# Reading a nanobody interface on YkuV

The starting design is a 115-residue nanobody modelled against a mostly loop-built surface of YkuV, a thiol-disulfide oxidoreductase from Bacillota. All structures and binding outcomes here are computed predictions, and none comes from experiment.

Target sequence: MRLGQQIPDFDTTCEWLNSEPLLIGDKPTCFHFWSISCVLCKQAMPHFINLCIEYKSKVQFISVHTPLSDTDNNLLEINKVVEEQELKVPIAVDHNESISDAFQVTYVPAYYVFDEFGKLRHIQRGKTNLNMLEKNILRMI

Starting design: QLQLVESGGGLVQAGGSMRLSCAASRNISYLLSGWHRQAPGKQRELVAKIRVRLTNYADSVKGRFTISRDNTKNTVYLQMNSLKVEDTAVYYCAAISRSDAEDYWGQGTQVTVSS

This is the structural model for those sequences.
């Protein structure tokens, strides 16, 4: 994706954890792409959760579980990791990768920050420090 | 560290079929794999890609080409049917590490479609 693009149309008929399937509203939205087999994703999770708690009233956070292999599609293992990490935001379980493909996600962890008009303002991937993610969230609120 | 070697290219008549193979030096089941091509005088373009199971194709090849992967052989395939002269290009295998941001490319194999 490129900066300034709209939130892609994506299929919401997958399994959802912590929520019913979401409708995108009129506030800034952060999409978080991760996998249970991704070490860097799990290492970043505590900092990401702190951002979710801090900004939940002003930003919609959505986590998308992206499988890196067929073994990552085990819903019991996904639920176990979600509980262990205390990830409480809405989670789309992207079993067929249709959401990840709509966002053109290639690397995890990945973070996509959209403004209140649904335009992409920040993309962050890989081993980066989440302080940069927070700075870009603050620009939206 | 990852070597990709294409094979199966050559000369074929229009309307014919050909299968390209991309042999990897190690397991690629966790990589985003694809085929690109570059025709004379043109820029390299994506032809097909495969995630865990989801496939995508360039509009110019939909319904004629099929990408697949055999994880037991560390091999990605491109089955090309109903070939056209405009399919003439050097075809490249590519694989993307989804966690370390490294892209791997083969050396390419020539496909020539004659009328």
């Amino acid at each position: 994706m490129r900066l300034g693009q709209q939130i892609p149309d994506f299929d919401t008929t997958c399994e959802w954890l912590n929520s019913e399937p979401l409708l995108i509203g009129d506030k800034p939205t952060c999409f978080h792409f991760w996998s249970i087999s991704c070490v860097l994703c799990k290492q970043a999770m505590p900092h990401f959760i702190n951002l979710c708690i801090e900004y939940k009233s002003k930003v919609q956070f959505i986590s998308v579980h992206t499988p890196l292999s067929d073994t990552d599609n085990n819903l019991l293992e996904i639920n176990k990791v979600v509980e262990e990490q205390e990830l409480k935001v809405p989670i789309a379980v992207d079993h067929n990768e249709s959401i990840s493909d709509a966002f053109q996600v290639t690397y995890v962890p990945a973070y996509y920050v959209f403004d209140e008009f649904g335009k992409l303002r920040h993309i962050q991937r890989g081993k980066t420090n989440l302080n940069m993610l927070e700075k870009n969230i603050l620009r939206m609120i | 560290q990852l070597q990709l070697v294409e094979s199966g290219g050559g000369l074929v008549q229009a309307g014919g079929s050909m299968r390209l193979s991309c042999a990897a030096s190690r397991n690629i089941s966790y990589l985003l794999s694809g085929w690109h091509r570059q025709a004379p005088g043109k820029q390299r373009e994506l032809v097909a890609k495969i995630r865990v199971r989801l496939t995508n194709y360039a509009d110019s090849v939909k319904g004629r080409f099929t990408i697949s992967r055999d994880n037991t052989k560390n091999t990605v395939y491109l089955q090309m049917n109903s070939l056209k002269v405009e399919d003439t290009a050097v075809y490249y295998c590519a694989a993307i590490s989804r966690s370390d941001a490294e892209d791997y490319w083969g050396q390419g194999t020539q496909v020539t479609v004659s009328s």

Numbering runs sequentially along each chain and follows no antibody scheme. The binder's CDR2 loop faces the target's acidic D70, E97 and D101. Its CDR3 loop lies against target L68 and the stretch from T106 to V108, while CDR1 touches target T106. Each design makes one edit to the incumbent, the best binder so far.

## 1. R to L at position 98

Binder R98 rests against target L68 and T106, forms a salt bridge with E97 and shares a backbone hydrogen bond with V108. Should leucine here bind worse than the incumbent?

Yes, it is predicted to bind far worse, and R98 stays. No reliable binding pose emerges, perhaps because leucine lacks arginine's charge and reach.

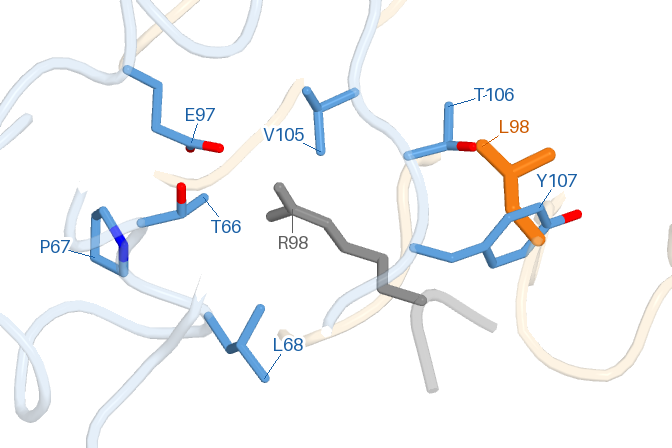
R to L at position 98 is overlaid on the earlier pose near target L68, E97 and T106, with the old side chain gray, the new one orange and target residues blue. Here and below, any dashes link polar atoms that lie close in one sampled model; only those that persist from model to model count as bonds in the text.

## 2. S to T at position 29

Binder S29, in CDR1, only grazes target L68. Is threonine a neutral edit?

No, it is predicted to be very detrimental, so serine remains. The binder cannot be placed with confidence. Serine's slight contact does not explain this, though a branched side chain might disturb the loop's shape.

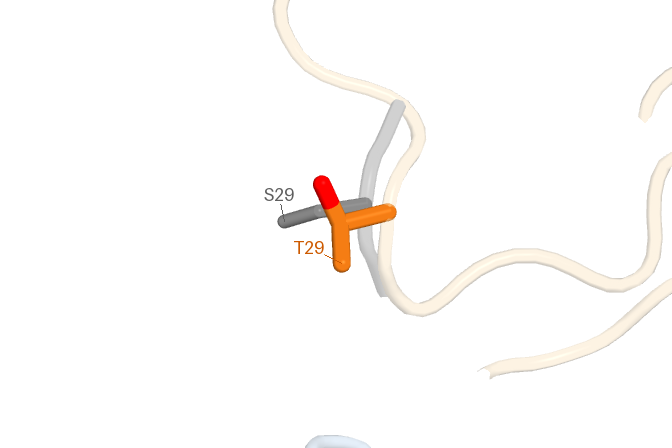
S to T at position 29 is overlaid on the earlier pose, with no target residue close enough to draw.

## 3. A to M at position 101

Binder A101, in CDR3, sits against target Y107. Which way does binding move with methionine?

Sharply upward in the prediction, and this design becomes the incumbent. Methionine touches both Y107 and the target's strand residue R125. Binder V52 and S99 gain contacts with target P67 and C38 respectively, while target D101 loses its salt bridge to binder K49 and its packing with R51. With changes this widespread, the gain may reflect how the loops settle as much as methionine's reach.

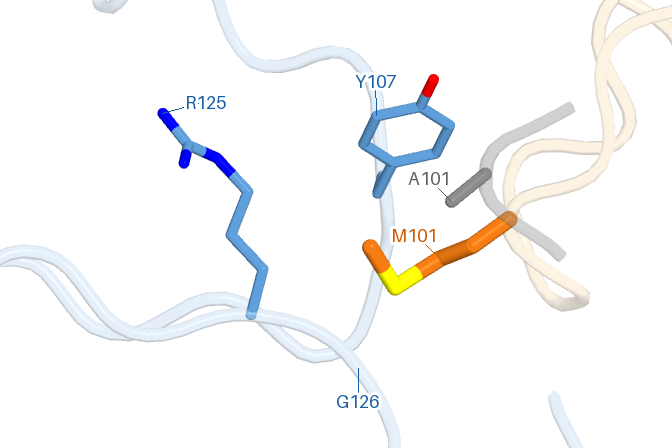
A to M at position 101 is shown beside target Y107, R125 and G126.

## 4. S to W at position 99

Binder S99 now lies against target C38. Does tryptophan reduce affinity?

Yes, predicted affinity falls steeply, and the incumbent stands. The design has no dependable pose, possibly because the large indole ring cannot fit where serine does.

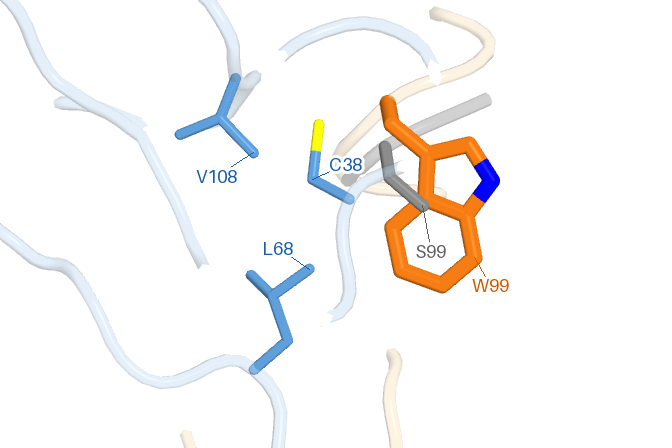
S to W at position 99 appears with target C38, L68 and V108.

## 5. R to K at position 98

In the incumbent, binder R98 keeps its starting contacts and also hydrogen-bonds to the backbone of target P67 and L68. What does lysine do to affinity?

It lowers predicted affinity greatly, so arginine stays. The binder's placement becomes uncertain. Since lysine retains the charge, the site seems to need more than that, probably arginine's flat guanidinium group, which donates hydrogen bonds in several directions.

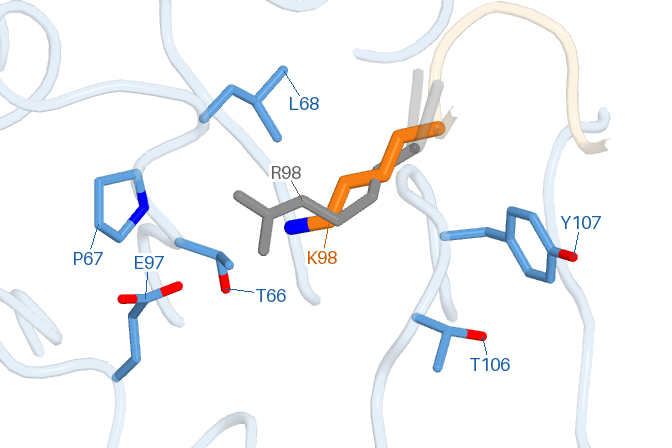
R to K at position 98 is shown among target P67, L68, E97 and T106.

## 6. I to F at position 96

Binder I96, in CDR3, nestles against target T106 and Y107. Does phenylalanine help, hurt or make no difference?

It hurts predicted binding and is not kept. The ring touches T106 but loses Y107, and binder V52 leaves target P67. Binder K49 and R51 regain their lost contacts with target D101, and binder R98 adds a hydrogen bond to the backbone of target T106. These gains apparently do not offset a poorer fit beside Y107.

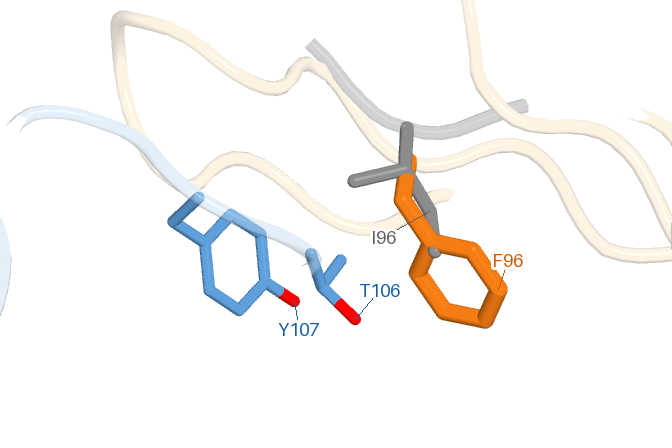
I to F at position 96 is drawn with target T106 and Y107.

## 7. M to G at position 101

Binder M101 contacts target Y107 and R125. Should we expect glycine to bind worse?

No, predicted binding is about the same, and the incumbent keeps methionine. Glycine only brushes Y107, and binder I96, R98 and S99 lose packing with target Y107, T106 and C38 respectively. New contacts may compensate: binder Y30 and L32 meet target L68 and T106, and binder K49 pairs with target D101. Side-chain size alone cannot explain why methionine outranks alanine.

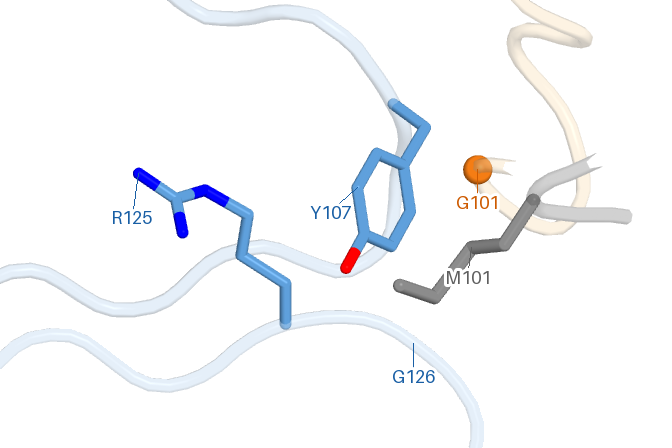
M to G at position 101 appears beside target Y107, R125 and G126.

## 8. R to F at position 51

Binder R51, in CDR2, forms salt bridges with target E97 and D101 and hydrogen-bonds to the backbone of V105. Is phenylalanine neutral for binding?

No, the computed effect is severely detrimental, and R51 is retained. No convincing pose is found. The likely reason is that a nonpolar ring can neither pair with the two acids nor supply that hydrogen bond.

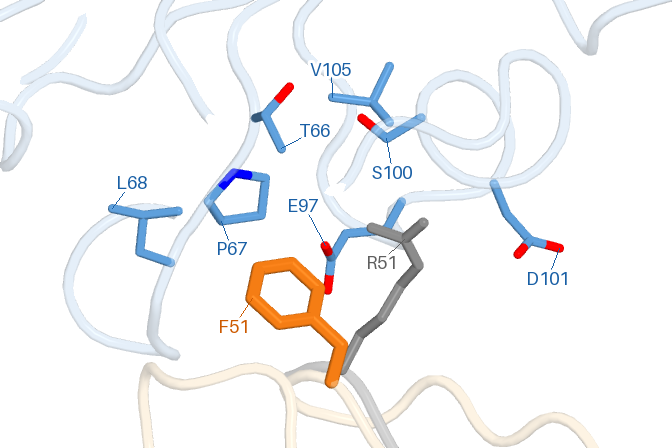
R to F at position 51 is overlaid on the earlier pose near target E97, D101 and V105.

## 9. S to L at position 33

Binder S33, in CDR1, makes no consistent contact with the target. In which direction, if any, does leucine shift binding?

Upward: predicted binding improves, making this the new incumbent. Leucine has no regular target contact either, but binder Y30 now meets target L68, and binder M101 reaches target G126. The benefit is presumably indirect, perhaps through packing within the nanobody that positions its loops.

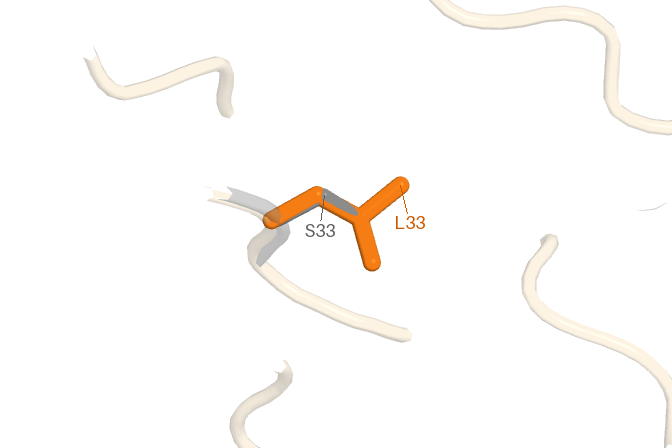
S to L at position 33 is shown with no target residue near enough to draw.

## 10. Y to D at position 30

Binder Y30, also in CDR1, leans on target L68 and S69. Does aspartate reduce affinity?

No, predicted affinity increases, and D30 joins L33 and M101 in the incumbent. Aspartate merely skims those two target residues, and nothing is gained elsewhere, so the contacts leave the improvement unexplained.

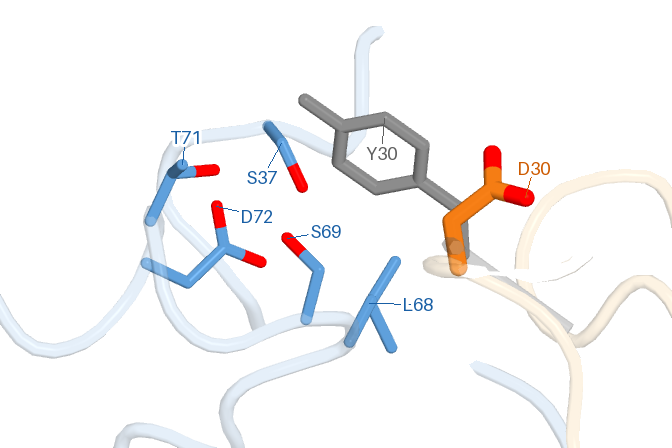
Y to D at position 30 is drawn with target S37, L68, S69, T71 and D72.

## 11. R to W at position 98

Binder R98 still links target E97 with the backbone of P67, L68 and V108. What happens to affinity with tryptophan?

Modelled affinity drops a long way, and the edit is set aside. Tryptophan lies against target T66, L68 and V105 through V108, but arginine's salt bridge and hydrogen bonds disappear. Among other shifts, binder R51 also loses its salt bridge to target E97. Broad packing seems a poor substitute for this polar network.

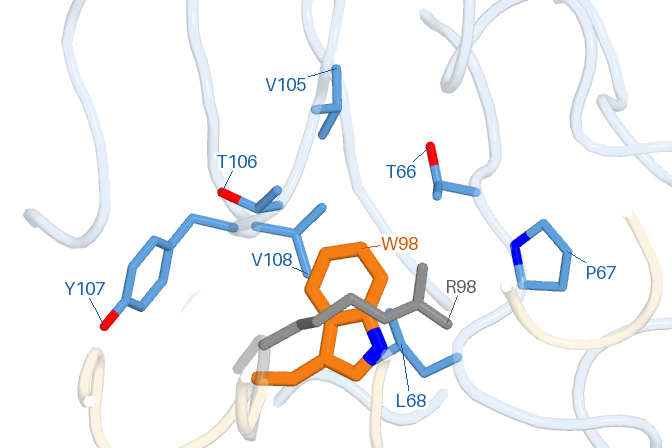
R to W at position 98 appears among target T66 to L68 and V105 to V108.

## 12. I to Y at position 96

Binder I96 continues to touch target T106 and Y107. Is tyrosine helpful, harmful or neutral?

Very harmful to predicted binding, so isoleucine stays. Like phenylalanine, tyrosine keeps only T106, suggesting that aromatic rings fit poorly here. CDR2 contacts change too: binder V52 trades target P67 for E97, and that glutamate gains a hydrogen bond with the backbone of binder R53 but loses its salt bridge to R51.

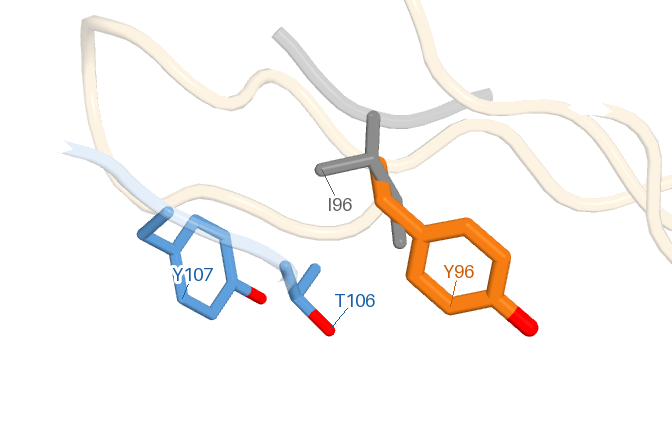
I to Y at position 96 is shown beside target T106 and Y107.

## 13. D to F at position 103

Binder D103, in CDR3, hydrogen-bonds to target Y107. Would phenylalanine be expected to bind worse?

No, it is predicted to bind about as well, and the incumbent is unchanged. The ring hardly reaches Y107, which suggests that the lost hydrogen bond contributes little on balance.

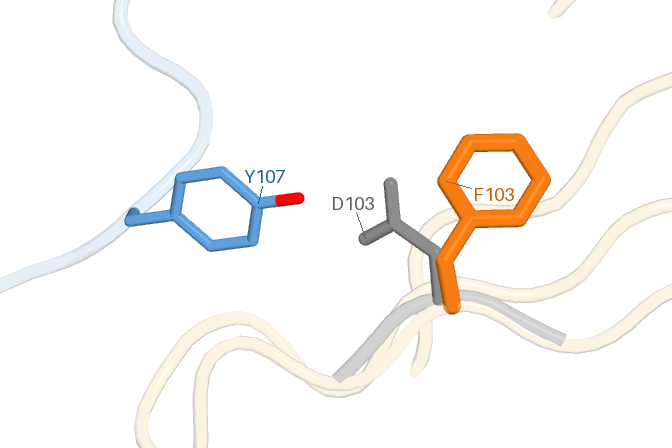
D to F at position 103 is drawn next to target Y107.

## 14. L to I at position 54

Binder L54, in CDR2, rests on target E97 and D101. Is its isomer isoleucine a neutral replacement?

No, it is predicted to be strongly detrimental, and leucine remains. Isoleucine touches the same residues, but the contacts of binder R51, V52 and R53 rearrange as in design 12, including loss of R51's salt bridge to target E97. Branching closer to the backbone may nudge the loop out of position.

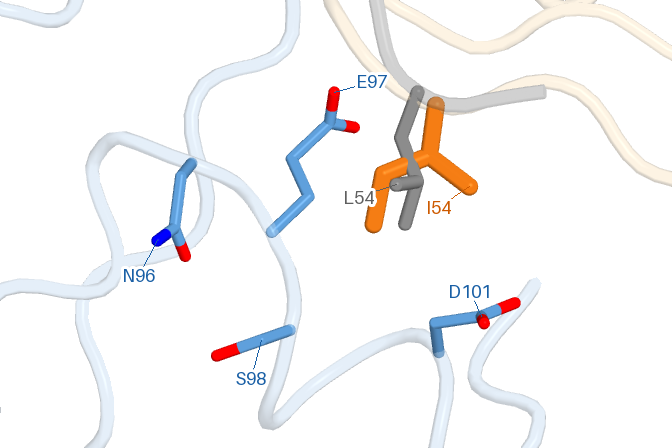
L to I at position 54 appears with target N96, E97, S98 and D101.

## 15. M to I at position 101

Binder M101 lies across target Y107 and R125. Which way does isoleucine take binding?

Downward: computed binding deteriorates, so methionine stays. Isoleucine touches target Y107 and G126 but misses R125. Glycine also misses R125 without a clear cost, so the cause may instead be that this loop prefers a flexible residue.

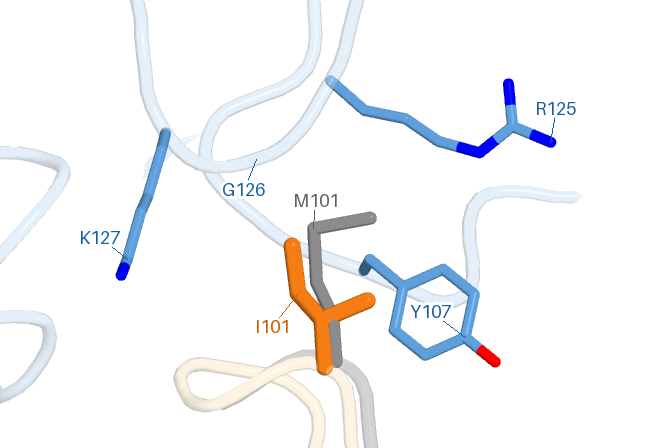
M to I at position 101 is shown with target Y107, R125, G126 and K127.

## 16. N to K at position 56

Binder N56, in CDR2, hydrogen-bonds to D101 on a target helix. Does lysine reduce affinity?

Yes, expected affinity decreases greatly, and the edit is dropped. Lysine forms a salt bridge with target D101, and binder V52 gains contact with target E97. However, binder I96, S99 and M101 lose target T106, C38 and R125 respectively. Accommodating the longer side chain may tilt CDR3 away from the target.

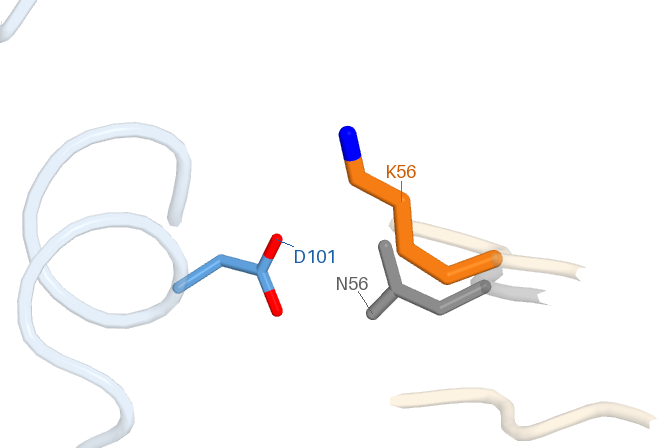
N to K at position 56 is drawn beside target D101.

## What does this target want from a binder?

The best design overall is design 10, which carries Y to D at position 30, S to L at position 33 and A to M at position 101. It is predicted to bind far better than the start, and its interface is modelled with confidence.

Final design: QLQLVESGGGLVQAGGSMRLSCAASRNISDLLLGWHRQAPGKQRELVAKIRVRLTNYADSVKGRFTISRDNTKNTVYLQMNSLKVEDTAVYYCAAISRSDMEDYWGQGTQVTVSS

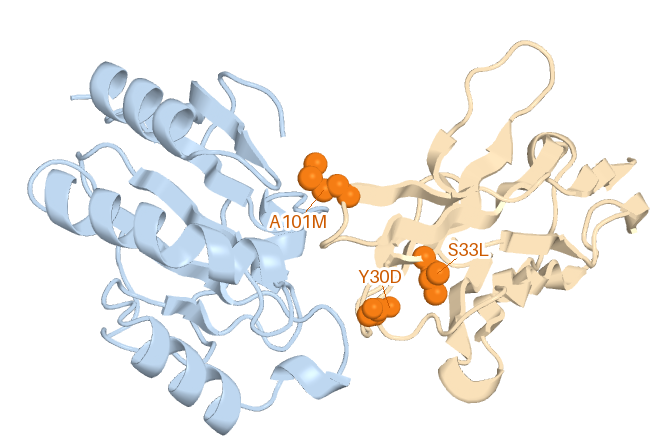
The whole final complex shows the target in pale blue and the binder in pale orange, with side chains that differ from the start as orange spheres.

The predictions favor arginine at binder positions 51 and 98, where it pairs with target acids and hydrogen-bonds to the target's backbone. Around these, they favor leucine at 54 and asparagine at 56 against target D101, compact isoleucine at 96 against target T106 and Y107, and small serine at 99 beside target C38. Binder K49, V52 and R53 also sit in the interface, but no edit tests them.

In CDR1, the predictions prefer serine at 29, aspartate at 30 and leucine at 33, despite little direct contact. Binder position 101 does about equally well with methionine or glycine, and 103 tolerates phenylalanine.

The predictions argue against replacing either of those arginines, placing aromatic rings at 96 or 99, or lengthening 56 to lysine for an extra salt bridge. They also disfavor adding a branch next to the backbone at 29, 54 or 101, however conservative the edit looks.